Mutating a nanobody against an archaeal GP-PDE domain

A phenylalanine stands out among the many polar and charged residues of one helical patch on the target, a GP-PDE domain-containing protein from a Candidatus Lokiarchaeota archaeon. The binder is a nanobody. All structures here are modelled, and every verdict on binding is a prediction drawn from those models, with nothing measured.

Target: MKKISLYIGHRGTLVDYDENTLEAFDIAINSGANCIEIDVRRTKDKELLVFHDKTLARTIKGRGKLRNLTYGDVKNLKTKLRNQKIPLLEESMDFITNRTQLLVHLKDERIYKEVLNLIAKKGVLRNCTISGSDFNKLNRYKKTFRPIKTCFNITKGRGLDLNKFVEKGLRKNLKNIPDMINLRSDLISNQFIKACQINDIKSLAWSFLGYKKPLQIIKCLVDNQIDGILFDDYHNLEIIRKN

Starting nanobody: QVQLQESGGGLVQAGGSLRLSCAASERKFRFYLRGWFRQGPGKEREFAAAINYFGDHIYYADSVKGRFTISRDNDKNTVYLQMNSLKPDDTAVYYCAAAKNGLRGGIPRPEEYDYWGQGTQVTVSS

Modelled complex:
Amino acid sequence: MKKISLYIGHRGTLVDYDENTLEAFDIAINSGANCIEIDVRRTKDKELLVFHDKTLARTIKGRGKLRNLTYGDVKNLKTKLRNQKIPLLEESMDFITNRTQLLVHLKDERIYKEVLNLIAKKGVLRNCTISGSDFNKLNRYKKTFRPIKTCFNITKGRGLDLNKFVEKGLRKNLKNIPDMINLRSDLISNQFIKACQINDIKSLAWSFLGYKKPLQIIKCLVDNQIDGILFDDYHNLEIIRKN
Amino acid sequence: QVQLQESGGGLVQAGGSLRLSCAASERKFRFYLRGWFRQGPGKEREFAAAINYFGDHIYYADSVKGRFTISRDNDKNTVYLQMNSLKPDDTAVYYCAAAKNGLRGGIPRPEEYDYWGQGTQVTVSS
């Protein structure tokens, strides 16, 4: 079987553990992840937390919109499956970047500079990739925060259309192109993968839990030369890494 | 430079107890899988115990299971090995070790550990 370059733990893992917790990061790394993807949001009092949804109720024993709550309101709340805390971004960065690469998905347009300043302060710019849905903003911040890597989430992103990218690639004179483009697995074509290769961009795929046989879909993408997979399930990450 | 420092070794009577400590000098080690290996006279280095960051995955060699307990204090960046019911066969140099990427589903092999201490002698007399 062909090898990929990025074995990414999606929120650490989405199965058996609570997503976006230090436990989820630990099991994914121990299963062979060479990168961990996390989601970042900000509380009312501007603390940066690792958390995916706008609201608590899906994953936390608690309710409310995160942006309307202070860190004091949430610091003692526990996750539903394994009774873990919501991690601070800084402690998650320490845990992950001492062990492997970090992919930071910025869920809020207002936090880009704040998150990048923290990455720079911690001295881990070369260990981190930021991802987001605004193509032009990512390109600007790549220029400002060298050597940070960038990942454009093209599925619902702005500033670069999927069909145009596949057909025409990037404009010839574009500087500071993204290092990676992340696309929902059901939208990936061989033409997308080749367009990434031609433009020296790593192709990433996400969203696998909805398939009857996620591992078979992943194997197919690997055989078609995808560069990276955001693994929802650390068991599949382990199987693919060992092959 | 010494990154992992063992202490607590010494001479003890059979049936006795010792507690080994392994202090790490750099903050990064608090995040790693931590373990103990031992090397008896004329023997190859063998695995004794390992513990992950959370302490919810703990591994023991069959030869020490039930007698040795590994634990960690992440705030002090220190790992402990409580050794009870010691036997002359437990006589060895005990090495602490740390692995950047832990191992799921198996007893870690020595080559899977990135950092090693200098060792501390444990001698169990009859």

Numbering runs sequentially along each chain, without an antibody scheme. Mutations are always in the nanobody, and each candidate is built on and compared with the template, the best design so far.

What does F31Y do in CDR1? The starting nanobody has no reliable pose, so F31 has no known contacts.

Prediction: Affinity is higher, and this becomes the template. Y31 lies against target D94, F95, N98 and R99, and its backbone hydrogen-bonds to R99. A hydroxyl-bearing ring plausibly suits this partly polar surface.

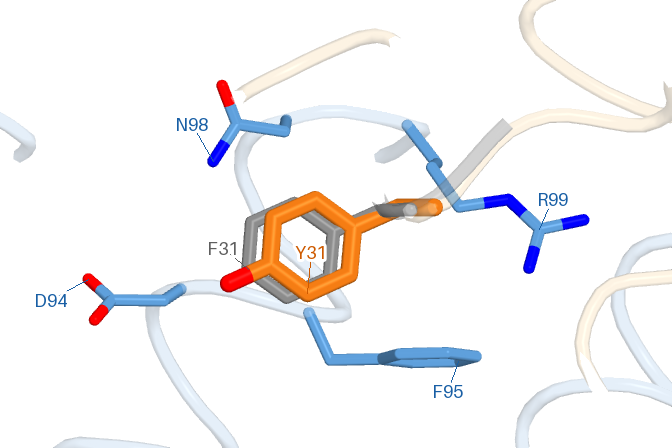
F31Y beside target D94, F95, N98 and R99, with the old side chain gray, the new one orange and target residues blue. Only one of the repeated predictions is pictured each time, with dashes for its possible hydrogen bonds; the text follows the consensus of the predictions, so the two can differ.

What about G105D in CDR3, where the glycine only grazes target E238 and K242?

Prediction: The mutation is advantageous and is kept. D105 makes no lasting contact, but nanobody N101 now meets target I29, while Y31 leaves target R99 and nanobody N52 loses its hydrogen bond to target D26. The benefit may be indirect, through loop shape.

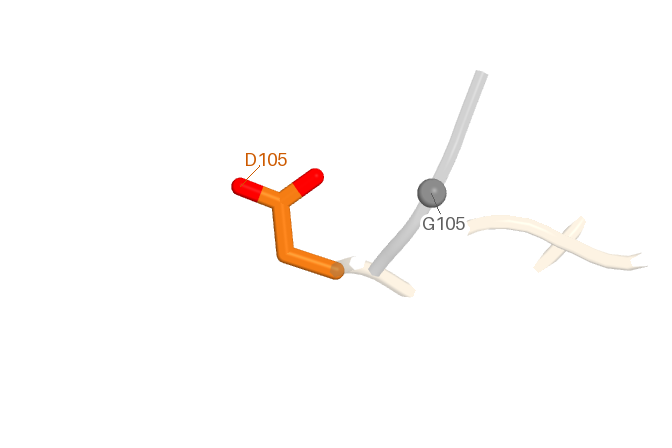
G105D, with the old binder laid onto the new pose and no target residue close enough to draw.

How does Y31N/Y32R/Y53W fare? Y31 touches target D94, F95 and N98. Its neighbor Y32 rests on N98 and R99 and hydrogen-bonds to the N98 backbone, while Y53 in CDR2 touches F95.

Prediction: Affinity is much lower, and the template stays. No credible pose remains. Losing the CDR1 rings or crowding target F95 could be responsible, but the mutations cannot be judged separately.

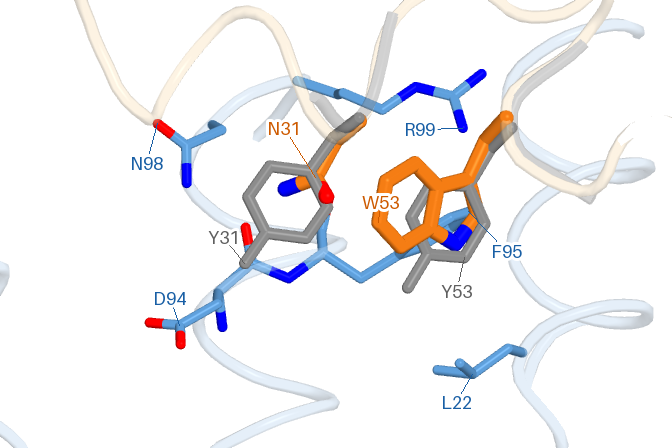
Y31N and Y53W laid onto the earlier pose, near target L22, D94, F95, N98 and R99.

What happens with F54Y? This CDR2 phenylalanine sits against target L22, E23, D26 and F95.

Prediction: The change is severely damaging and is dropped. The model finds no dependable pose. The ring probably occupies a snug, partly hydrophobic spot with little room for a hydroxyl.

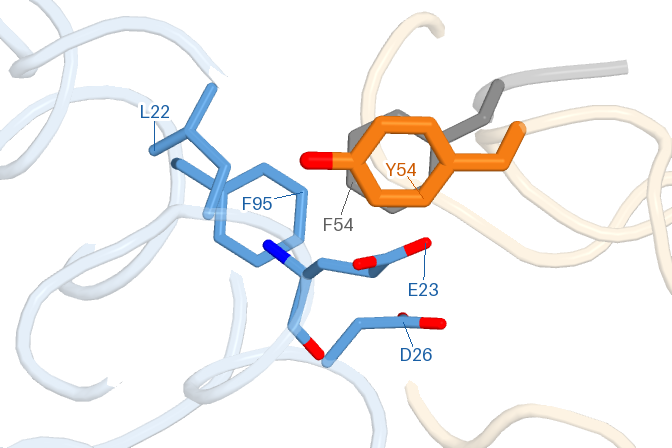
F54Y with target L22, E23, D26 and F95.

What follows from Y53V, which replaces a CDR2 ring resting on target F95?

Prediction: Affinity is much higher, giving a new template. V53 still touches F95, and nanobody Y31 regains target R99. A compact hydrophobic group may let the neighboring rings settle more closely around F95.

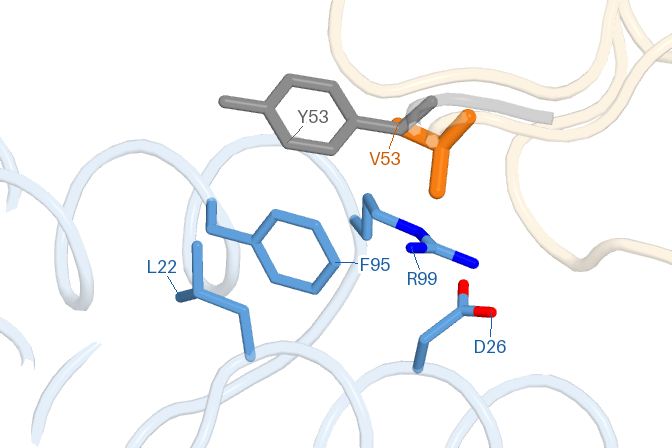
Y53V with target L22, D26, F95 and R99.

How does Y32F fare in CDR1? The tyrosine hydrogen-bonds to the backbone of target N98 and leans on R99.

Prediction: It is tolerated, with about the same affinity, so the template keeps Y32. F32 gives up the hydrogen bond but packs against N98 and R99, suggesting that the ring matters more than its hydroxyl.

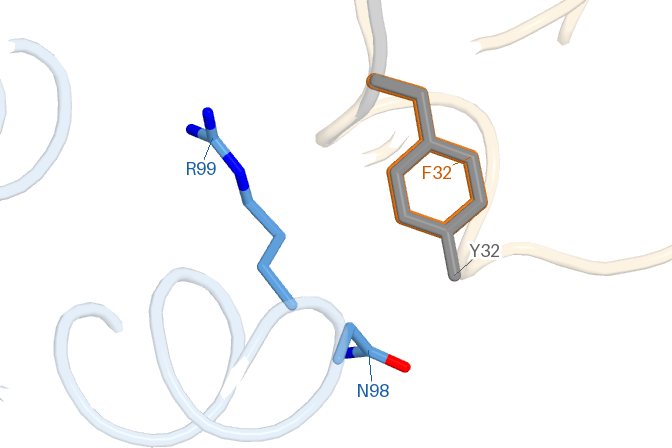
Y32F with target N98 and R99.

What does Y31K do, putting lysine where the ring covers target D94, F95, N98 and R99?

Prediction: Affinity falls sharply, and Y31 stays. The candidate has no reliable pose. Although lysine could in principle pair with target D94, a flexible charged chain seems a poor substitute for a flat ring.

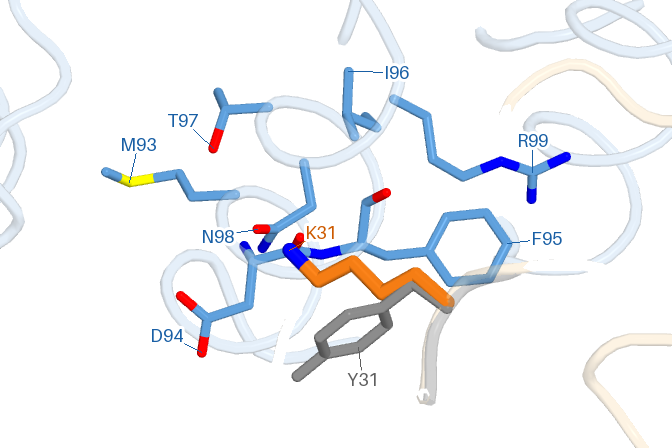
Y31K laid onto the earlier pose, with target residues including D94, F95, N98 and R99.

What about Y31Q/G102N/R104E? Y31 covers the same patch. In CDR3, the G102 backbone hydrogen-bonds to target N30, and R104 lies against target E238 in a salt bridge.

Prediction: The combination is very damaging and is discarded. No convincing pose emerges. Glutamate at 104 would face a like charge, but the lost ring or lost glycine flexibility could matter as much.

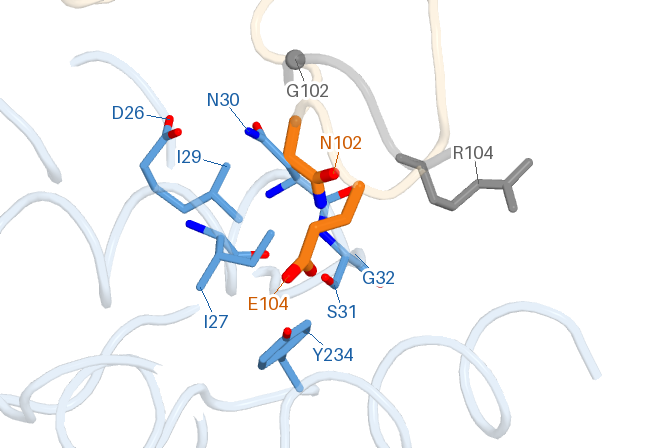
R104E and G102N laid onto the earlier pose, with target residues including I27, N30, S31 and Y234.

What does Y31F do on this template, where the tyrosine contacts target D94, F95, N98 and R99?

Prediction: Affinity is essentially unchanged, and Y31 is retained. F31 touches the same residues, so the hydroxyl appears dispensable here. The contacts do not explain why tyrosine helped in the starting design.

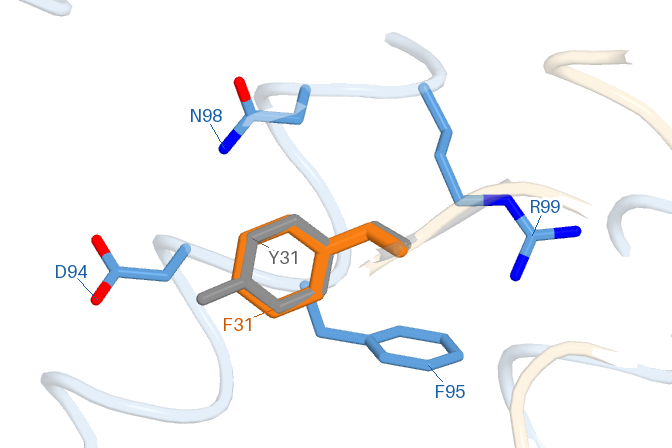
Y31F with target D94, F95, N98 and R99.

How does I58T/L103P/I107V fare? I58 in CDR2 and I107 in CDR3 have no steady target contact, and L103 in CDR3 just brushes target N30.

Prediction: The set is advantageous, and all three mutations enter the template. Their own contacts change little, but nanobody R104 gains a hydrogen bond to target H235. Proline might stiffen the loop, though no single mutation can be credited.

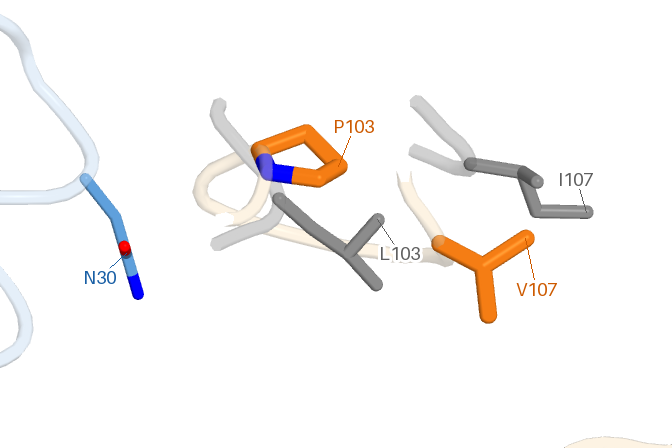
L103P and I107V with target N30.

What happens with Y31G, which removes the side chain now touching target D94, F95 and N98?

Prediction: Affinity is far lower, and the template is unchanged. The pose becomes uncertain, probably because glycine leaves this patch uncovered and loosens CDR1.

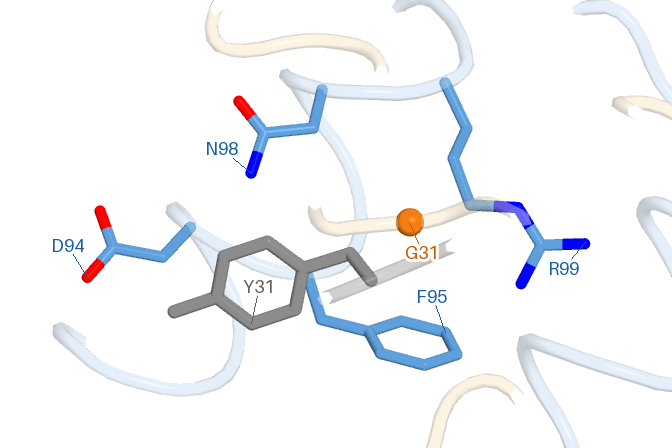
Y31G with target D94, F95, N98 and R99.

What follows from K28E/F54W/G102N? K28 in CDR1 touches target N98, F54 sits against L22, E23, D26 and F95, and the G102 backbone bonds to N30.

Prediction: Together they are severely damaging, and none is kept. The model cannot place the nanobody with confidence. Tryptophan may be too bulky at 54, but the other mutations prevent a firm conclusion.

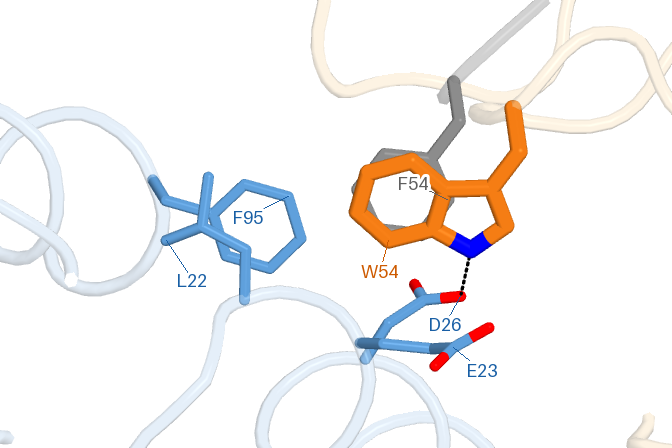
F54W with target L22, E23, D26 and F95.

What does F54I do, setting a branched side chain where the ring meets target L22, E23, D26 and F95?

Prediction: Affinity drops steeply, so F54 stays. I54 reaches L22, D26 and F95 but loses E23. Hydrophobicity alone seems insufficient without the ring's shape.

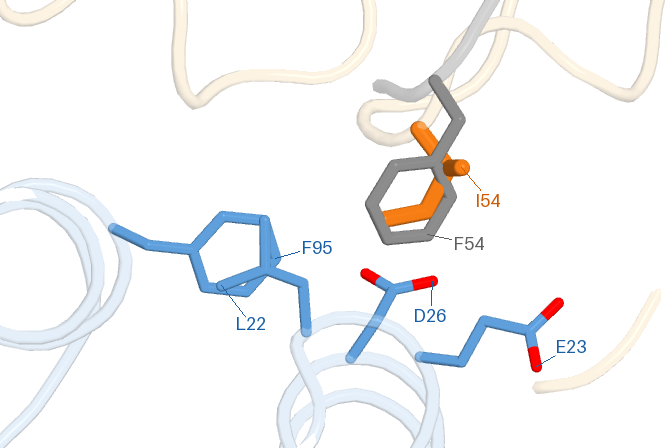
F54I with target L22, E23, D26 and F95.

And F54L, replacing the same ring against target L22, E23, D26 and F95?

Prediction: This is damaging, though less so than isoleucine, and is not adopted. L54 keeps L22, E23 and F95 but loses D26, while nanobody K100 gains packing against target R99. Leucine branches farther from the backbone and may mimic phenylalanine better.

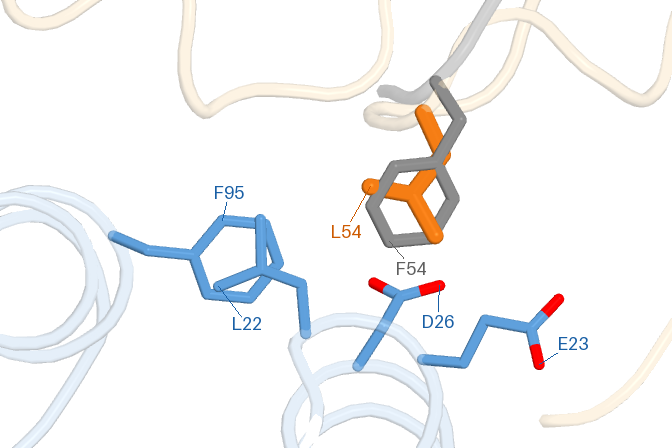
F54L with target L22, E23, D26 and F95.

How does Y31D fare, placing an acid where tyrosine touches target D94, F95 and N98?

Prediction: Affinity is much lower, and the template holds. D31 touches F95 and makes a backbone hydrogen bond to target R99, which nanobody K100 also packs against. Contact with D94 and N98 is lost, and repulsion from D94 may add to the cost.

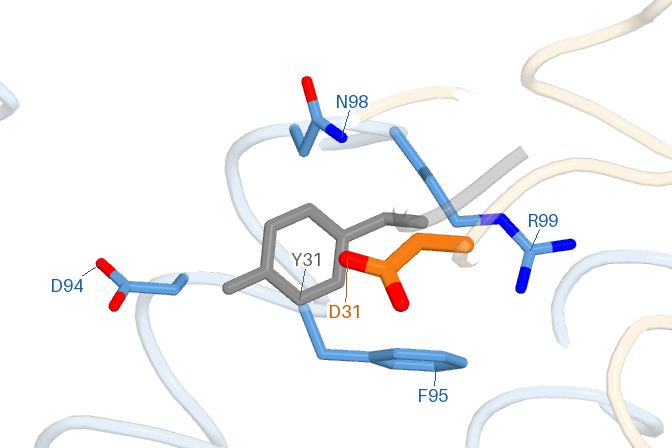
Y31D with target D94, F95, N98 and R99.

What about Y31S, putting a small polar group in place of the ring on target D94, F95 and N98?

Prediction: Affinity is lower, so Y31 remains. The serine touches target F95 and R99 and hydrogen-bonds to N98. That bond may explain why it loses less than the other nonaromatic replacements.

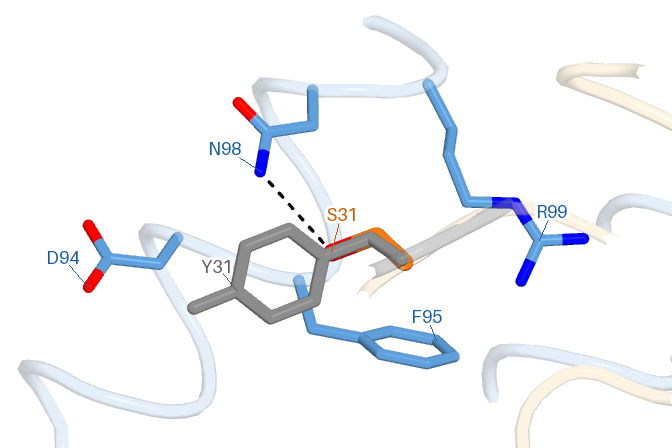
Y31S with target D94, F95, N98 and R99.

What does Y31F do with T58, P103 and V107 now in the template? Y31 lies against target D94, F95 and N98.

Prediction: It is tolerated but offers no clear gain, and tyrosine stays. F31 preserves those contacts, again pointing to the ring as the useful feature.

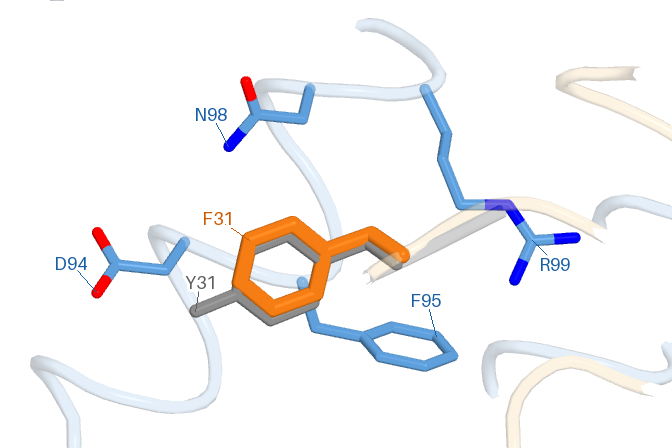
Y31F with target D94, F95, N98 and R99.

The best design overall carries F31Y/Y53V/I58T/L103P/G105D/I107V. Its modelled interface is confident, and its predicted affinity is far higher than that of the start.

Final nanobody: QVQLQESGGGLVQAGGSLRLSCAASERKFRYYLRGWFRQGPGKEREFAAAINVFGDHTYYADSVKGRFTISRDNDKNTVYLQMNSLKPDDTAVYYCAAAKNGPRDGVPRPEEYDYWGQGTQVTVSS

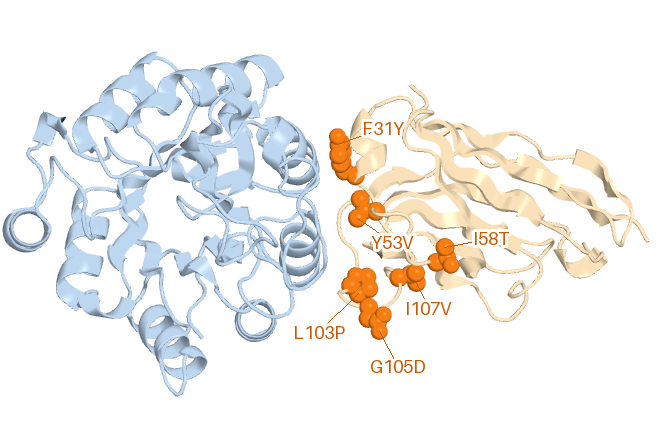
The final complex, with the target pale blue, the binder pale orange and side chains that differ from the start as orange spheres.

So what does this target want? The predictions favor surrounding its F95 with three nanobody side chains: tyrosine or phenylalanine at 31, a compact valine at 53, and phenylalanine at 54, which also covers target L22, E23 and D26. Either tyrosine or phenylalanine serves at 32, against target N98 and R99.

In CDR3, the favored design hydrogen-bonds through the backbones of K100 and G102 to target R99 and N30, and rests N101 on target I29. Its R104 lies against target I27, S31 and Y234, hydrogen-bonds to H235 and forms a salt bridge with E238. That argues for keeping G102 and R104, although neither is tested alone, along with the accompanying T58, P103, D105 and V107.

The predictions disfavor small, charged or otherwise nonaromatic residues at 31, a return to bulky tyrosine at 53, and either an added hydroxyl or an aliphatic side chain at 54.